A binder at this site must cover hydrophobic side chains on a set of β-strands while accommodating the acids and amides among them, which are costly to bury without a partner. The target is Immunity protein 10 from Gammaproteobacteria, and the binder is a nanobody with three binding loops, CDR1 to CDR3. All structures and effects on binding are a prediction model's presumably reasonable guesses, not measurements.

Target: MGTFAFEAKSVAIEQPVGEFHLVGFADSEFNTNIYLMLQRALEFDDQDVELGMDTYHVEWCGQESSGYGGISQFVLKTNCAEITFSPNTAETLDGLVRLFISFQLSPSEHLALRAALTSIFEGSGCLVVAGA

Starting nanobody: QVQLVESGGGLVQPGGSLRLSCAASGFTFSGYFMTWVRQAPGKGPEWIATILISGMRIYADSTKGRFTISRDNAKNTLYLQMTSLKPEDTALYYCARRPRLYTSATDYDYRGPGTQVTVSS

Folding the sequences together gives this model.
């Protein structure tokens, strides 16, 4: 399980007004089997802080494989992303240590993706935007 | 006020098909994730599928390949197309709107009363 790679044929970039940021990568538009979903609320209350929910949320291929935080590095390139998870998070994500996601996005879509990821990872320091 | 009303349930034989509908009102339907959840007798809630604002769809392993979630934002309606039904699919099926904060699979802020699906030979 440690290392996995897939092509995202669907990339969701959503920012509902006053709610949250979401980026989703899925292997299919209609019959999704493999996906990574990243979410972050715009605001956190005291309960969120007490429960460790005051950061982004990661879901990998099922709601049972999910948790808050835990990405050591997210390298965003023009046509792919390379993601490294902390050891503790890998346990939560069914043993996933490294994830490679390929995709094809227009320049405007890529800019939107970069902006959304910048917002999701605010304060976490894990996002690296690379030219290739 | 937020309202979600399911329909389309019923009695069906194993191998059959059903299409569930969920009529939504009282909120901007197109701005929310929508989810189908089921609850079998004597069991806790089970997440079935979620459709995102963009149309991206994710499915539970138990129903992957047999169920299809979709939405029609013009009609404020969520759908679940069910095929190859099995007795273990017998449950109360309800649609749900996910809360503002992201958490585990069963979190939602509003749900409908549900529609019963019974799969029996």

Numbering is sequential along each chain, not by antibody convention. Every substitution is made in the nanobody and judged against the baseline, the best design so far.

## Round 1: Y102F

Tyr102 in CDR3 rests on target Gln39 and hydrogen-bonds through its backbone to target Tyr68. What does removing its hydroxyl do?

The substitution is predicted to be harmless, and the baseline stays. Phe102 only grazes those two residues, and the hydroxyl appears dispensable.

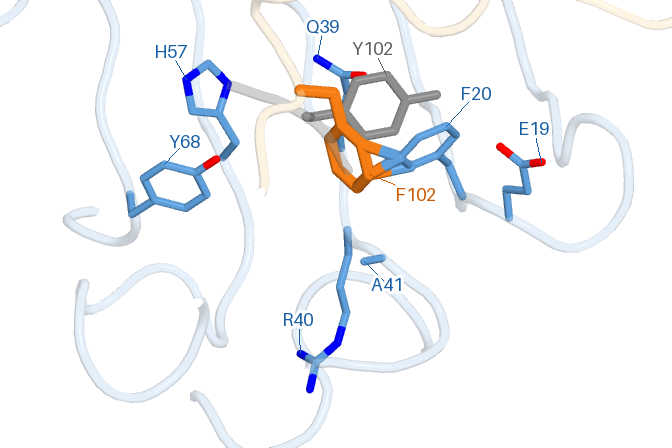
Y102F near target Gln39 and Tyr68, with the old side chain gray, the new one orange and target residues blue. These views use one predicted model apiece and draw its polar contacts as dashes; the text follows the consensus of the predictions, so the two can differ.

## Round 2: A105G

Ala105 in CDR3 just brushes target Gln63. Does its methyl group matter?

The calculation is indifferent, so alanine stays. The glycine variant cannot be placed reliably, but such a marginal contact probably offers little to lose.

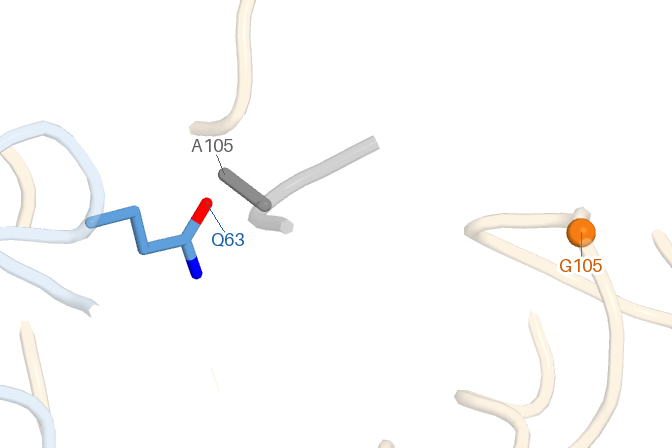
A105G near target Gln63, with the variant laid onto the baseline pose.

## Round 3: S54D

Ser54 in CDR2 touches target Ala12 and Glu14, hydrogen-bonding to the latter through both backbone and side chain. How does aspartate compare?

It is disfavored by the calculation. Its position is uncertain, but it would replace a hydrogen-bond donor with a negative charge that probably repels Glu14.

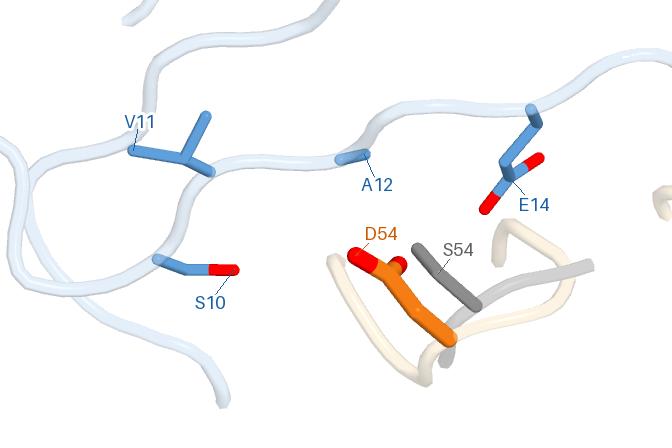
S54D beside target Ala12 and Glu14.

## Round 4: I58T+L101E

Ile58 in CDR2 lies against target Tyr35, while Leu101 in CDR3 skims target Ala41. What happens when both turn polar?

The pair is predicted to be harmful, and no dependable pose emerges. Threonine may cover Tyr35 less well, or glutamate may be repelled by nearby target acids; the two effects cannot be separated.

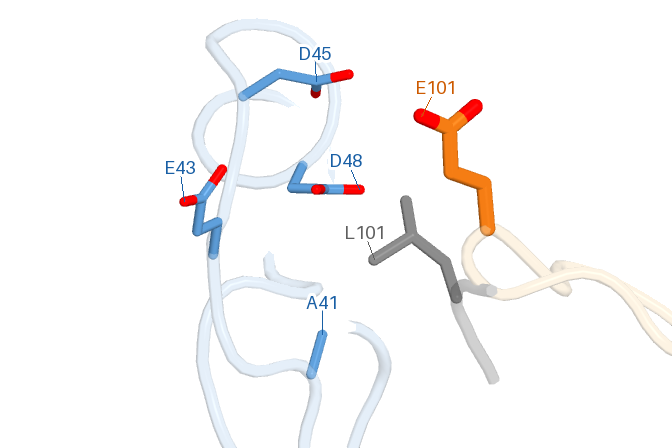
L101E near target Ala41, Glu43 and Asp48, with the variant laid onto the baseline pose.

## Round 5: Y102W

Tyr102 still meets target Gln39 and Tyr68. Does a larger ring change anything?

Tryptophan is neither favored nor disfavored, and is not kept. Its contacts are unresolved, but extra aromatic surface seems to add nothing.

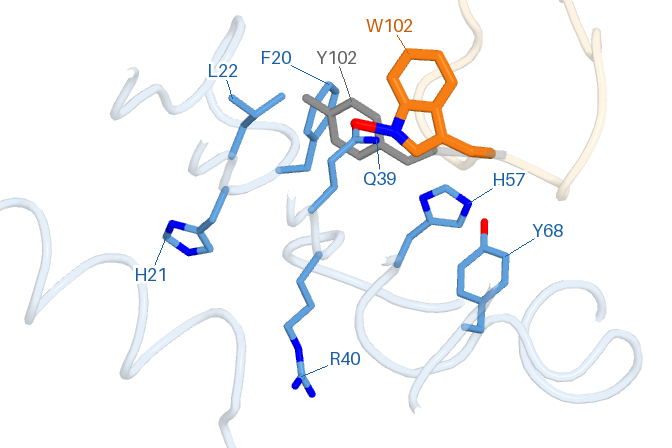
Y102W near target Gln39, His57 and Tyr68.

## Round 6: F33N+G55R

Phe33 in CDR1 sits on target Phe20 and Leu22, and Gly55 in CDR2 scarcely reaches target Glu29. How do asparagine and arginine fare?

The calculation disfavors them, without settling on a pose. Lost hydrophobic contact at position 33 is a plausible cause, though arginine could also crowd CDR2.

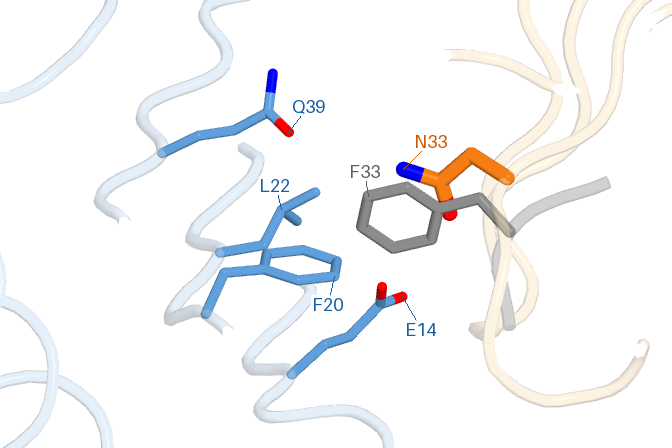
F33N beside target Phe20 and Leu22.

## Round 7: I53T

Ile53 in CDR2 contacts target Glu14 and Pro16, with a backbone hydrogen bond to Glu14. Can threonine stand in?

This substitution is predicted to be harmful. No reliable pose shows why, but a smaller, more polar side chain probably covers Pro16 less well.

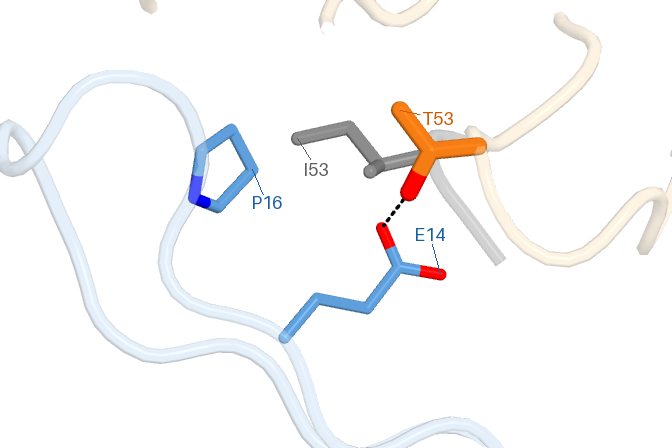
I53T beside target Glu14 and Pro16.

## Round 8: G31S+R98Y

Gly31 in CDR1 grazes target Pro16, and Arg98 in CDR3 lightly touches target Met37 and Gln63. What comes of changing both?

The pair is favored by the calculation and enters the baseline. Ser31 only brushes target Pro16 and Val17, and Tyr98 has no consistent partner. Elsewhere, binder Met56 gains target Ser10 and Val11, while binder Phe33 and Ser54 lose packing against Leu22 and Glu14, respectively. These contacts do not clearly explain the gain.

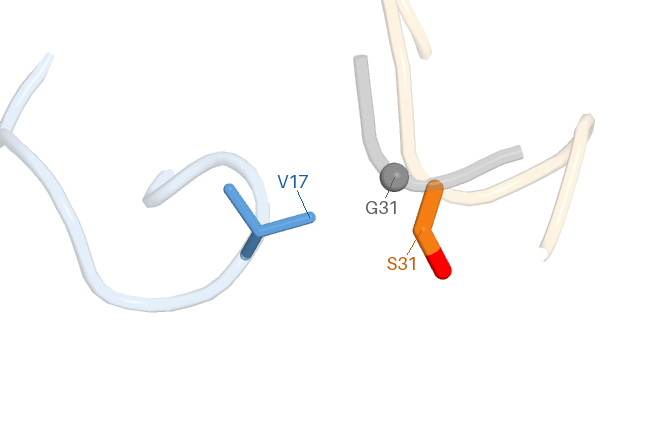
G31S beside target Val17.

## Round 9: R57M+R100V

Arg57 in CDR2 leans on target Phe30 and hydrogen-bonds through its backbone to target Thr32. Arg100 in CDR3 skims target Phe20, Gln39 and Ala41. What if both become hydrophobic?

The change is predicted to be very harmful, and the pose is uncertain. Removing two positive charges may weaken attraction to this acidic target, but neither substitution can be blamed alone.

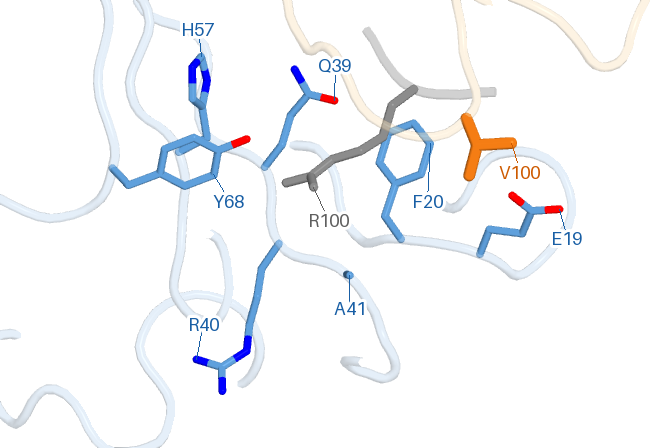
R100V near target Phe20, Gln39 and Ala41.

## Round 10: Y32L

Tyr32 in CDR1 rests against target Val17. Is its ring needed?

Leucine is predicted to be harmless, and the baseline stands. It keeps the Val17 contact, which apparently needs no ring. Binder Phe33 regains target Leu22, and binder Arg57 adds a backbone hydrogen bond with target Glu29, without net benefit.

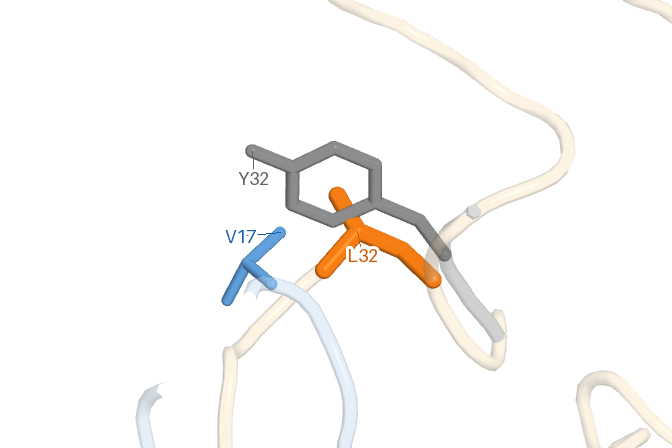
Y32L beside target Val17.

## Round 11: Y32R

What if Tyr32, still on target Val17, gives way to a positive charge?

The calculation has no preference, so tyrosine remains. Arg32 trades Val17 for a salt bridge with target Glu19, and binder Phe33 and Tyr98 gain contacts. The bridge may only repay the cost of pulling its charges from water.

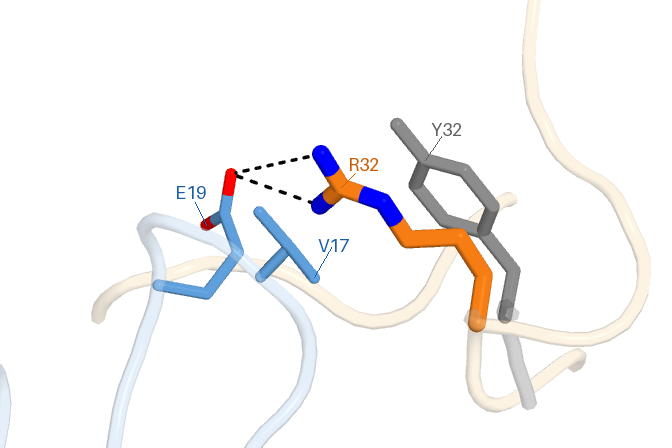
Y32R near target Val17 and Glu19.

## Round 12: R100W+L101S

Arg100 grazes target Phe20, Gln39 and Ala41. Leu101 now lies on target Leu22 and Gln39, its backbone hydrogen-bonded to Gln39. How do tryptophan and serine compare?

Together they are disfavored. Trp100 settles on Phe20 and binder Phe33 regains Leu22, but Ser101 holds no lasting contact. Losing the leucine, the charge or both may outweigh the new packing.

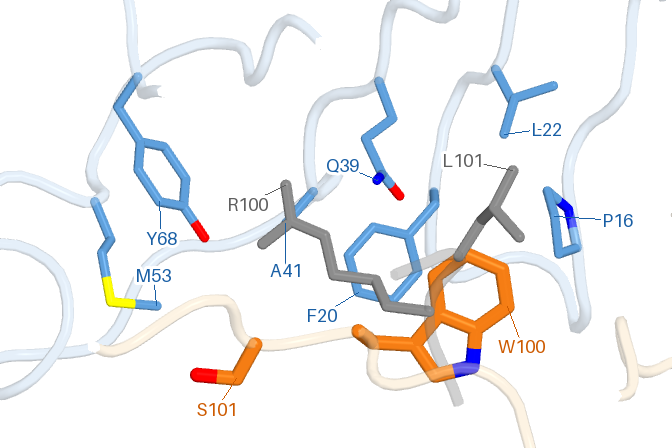
R100W+L101S near target Phe20, Leu22 and Gln39.

## Round 13: Y102P

In the current baseline, Tyr102 sits against target His57. What does proline do here?

It is strongly favored by the calculation and is carried forward. Pro102 touches target Gln39 and His57, with a backbone hydrogen bond to target Tyr68. Binder Phe33 gains target Glu14 and Leu22, and binder Tyr98 gains target Met37. Since swapping aromatic rings makes little difference, proline probably helps by holding CDR3 in a suitable shape.

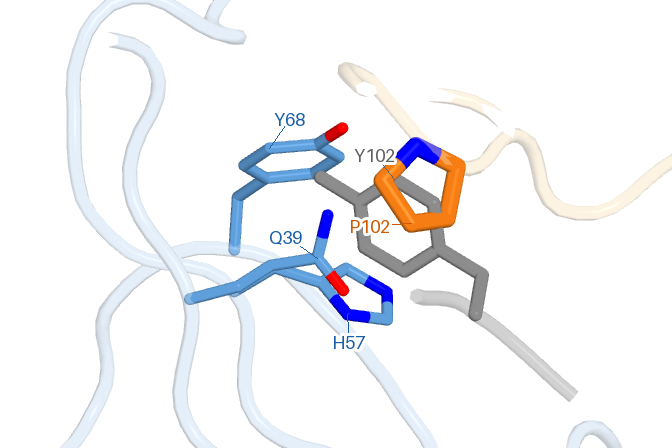
Y102P near target Gln39, His57 and Tyr68, with the old binder laid onto the new pose.

## Round 14: F33I

Phe33 now spans target Glu14, Pro16, Phe20 and Leu22. How does a smaller, branched side chain fare?

Isoleucine is predicted to be helpful and joins the baseline. It keeps only Pro16 and Phe20, but binder Ile53 gains packing against Glu14, and binder Tyr98 against Phe20. A compact hydrophobic residue may let its neighbors sit closer.

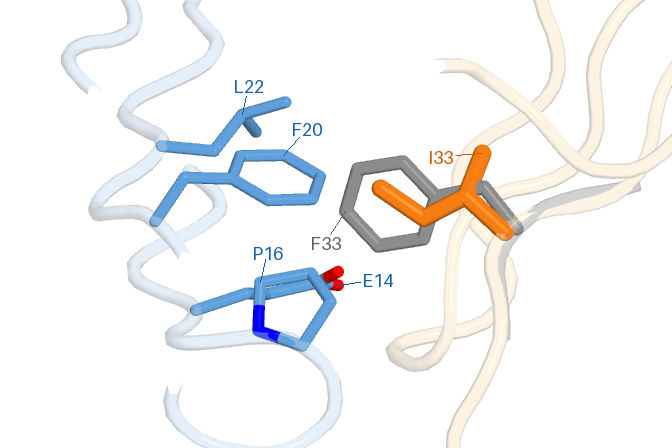
F33I among target Glu14, Pro16, Phe20 and Leu22.

## Round 15: M56F+L101G

Met56 in CDR2 covers target Ser10, Val11, Ala12, Gly24 and Ala26. Leu101 now meets target Ala41, Asp48 and Met53. What follows from enlarging one and stripping the other?

The calculation strongly disfavors the pair. Phe56 keeps most contacts, exchanging Val11 for target Phe25, while Gly101 merely brushes target Phe20 and Gln39. Binder Leu52 and Tyr98 lose target Met37, and binder Ile53 loses packing against target Glu14. Glycine may loosen CDR3, or the rigid ring may displace CDR2.

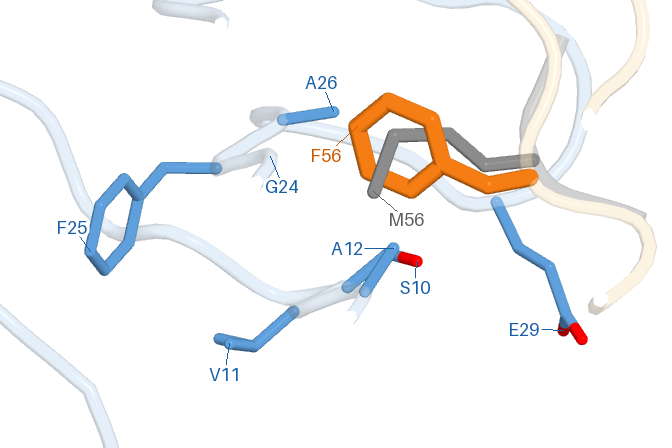
M56F over target Ser10, Ala12, Gly24, Phe25 and Ala26.

## Round 16: L52H

Leu52 in CDR2 nestles among target Glu14, Leu22 and Met37. Does histidine suit this mixed setting?

It is predicted to be harmful. His52 keeps all three neighbors and hydrogen-bonds to Glu14, and binder Arg57 adds a backbone bond with target Glu29. However, binder Ile58 and Tyr98 lose Met37. The new bonds probably fail to offset the lost packing and a polar ring beside hydrophobic residues.

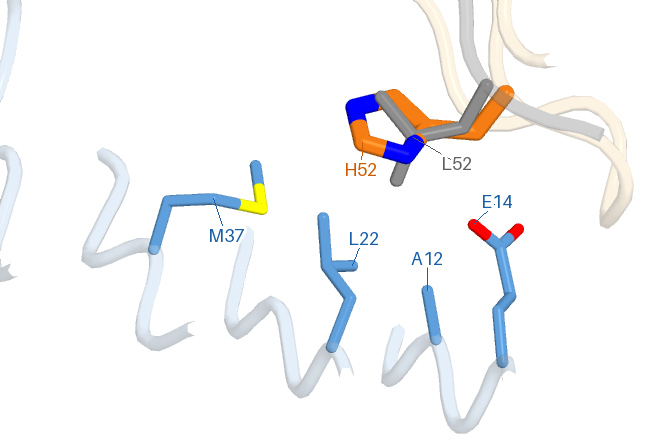
L52H among target Glu14, Leu22 and Met37.

## What the target wants

The best design carries G31S+F33I+R98Y+Y102P. It is strongly favored over the start, and its interface is modelled with confidence.

Final nanobody: QVQLVESGGGLVQPGGSLRLSCAASGFTFSSYIMTWVRQAPGKGPEWIATILISGMRIYADSTKGRFTISRDNAKNTLYLQMTSLKPEDTALYYCARYPRLPTSATDYDYRGPGTQVTVSS

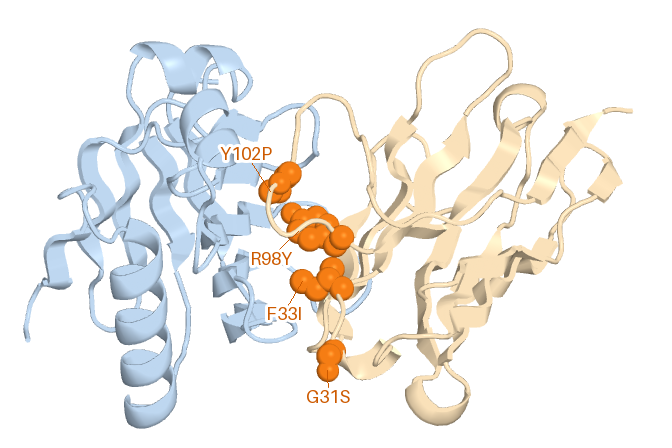
The final complex, with the target pale blue, the binder pale orange and side chains that differ from the start as orange spheres.

In CDR1, the predictions favor compact, hydrophobic Ile33 against target Pro16 and Phe20, while position 32 is tolerant. In CDR2, they favor nonpolar Leu52 and Ile53, with Ser54 donating a hydrogen bond to target Glu14. Binder Met56 covers the small residues around target Ala12, and binder Arg57 and Ile58 rest on target Phe30 and Tyr35, though none of these three is varied alone.

In CDR3, the predictions favor rigid Pro102. Nearby, binder Tyr98 hydrogen-bonds to target Gln39, binder Arg100 forms a salt bridge with target Asp48, and binder Leu101 covers target Ala41 and Met53.

The calculation argues against an acid at binder position 54 and polar replacements at 52 and 53. On the weaker evidence of paired substitutions, it also discourages a polar residue at 33 and giving up Leu101 or the arginines at 57 and 100.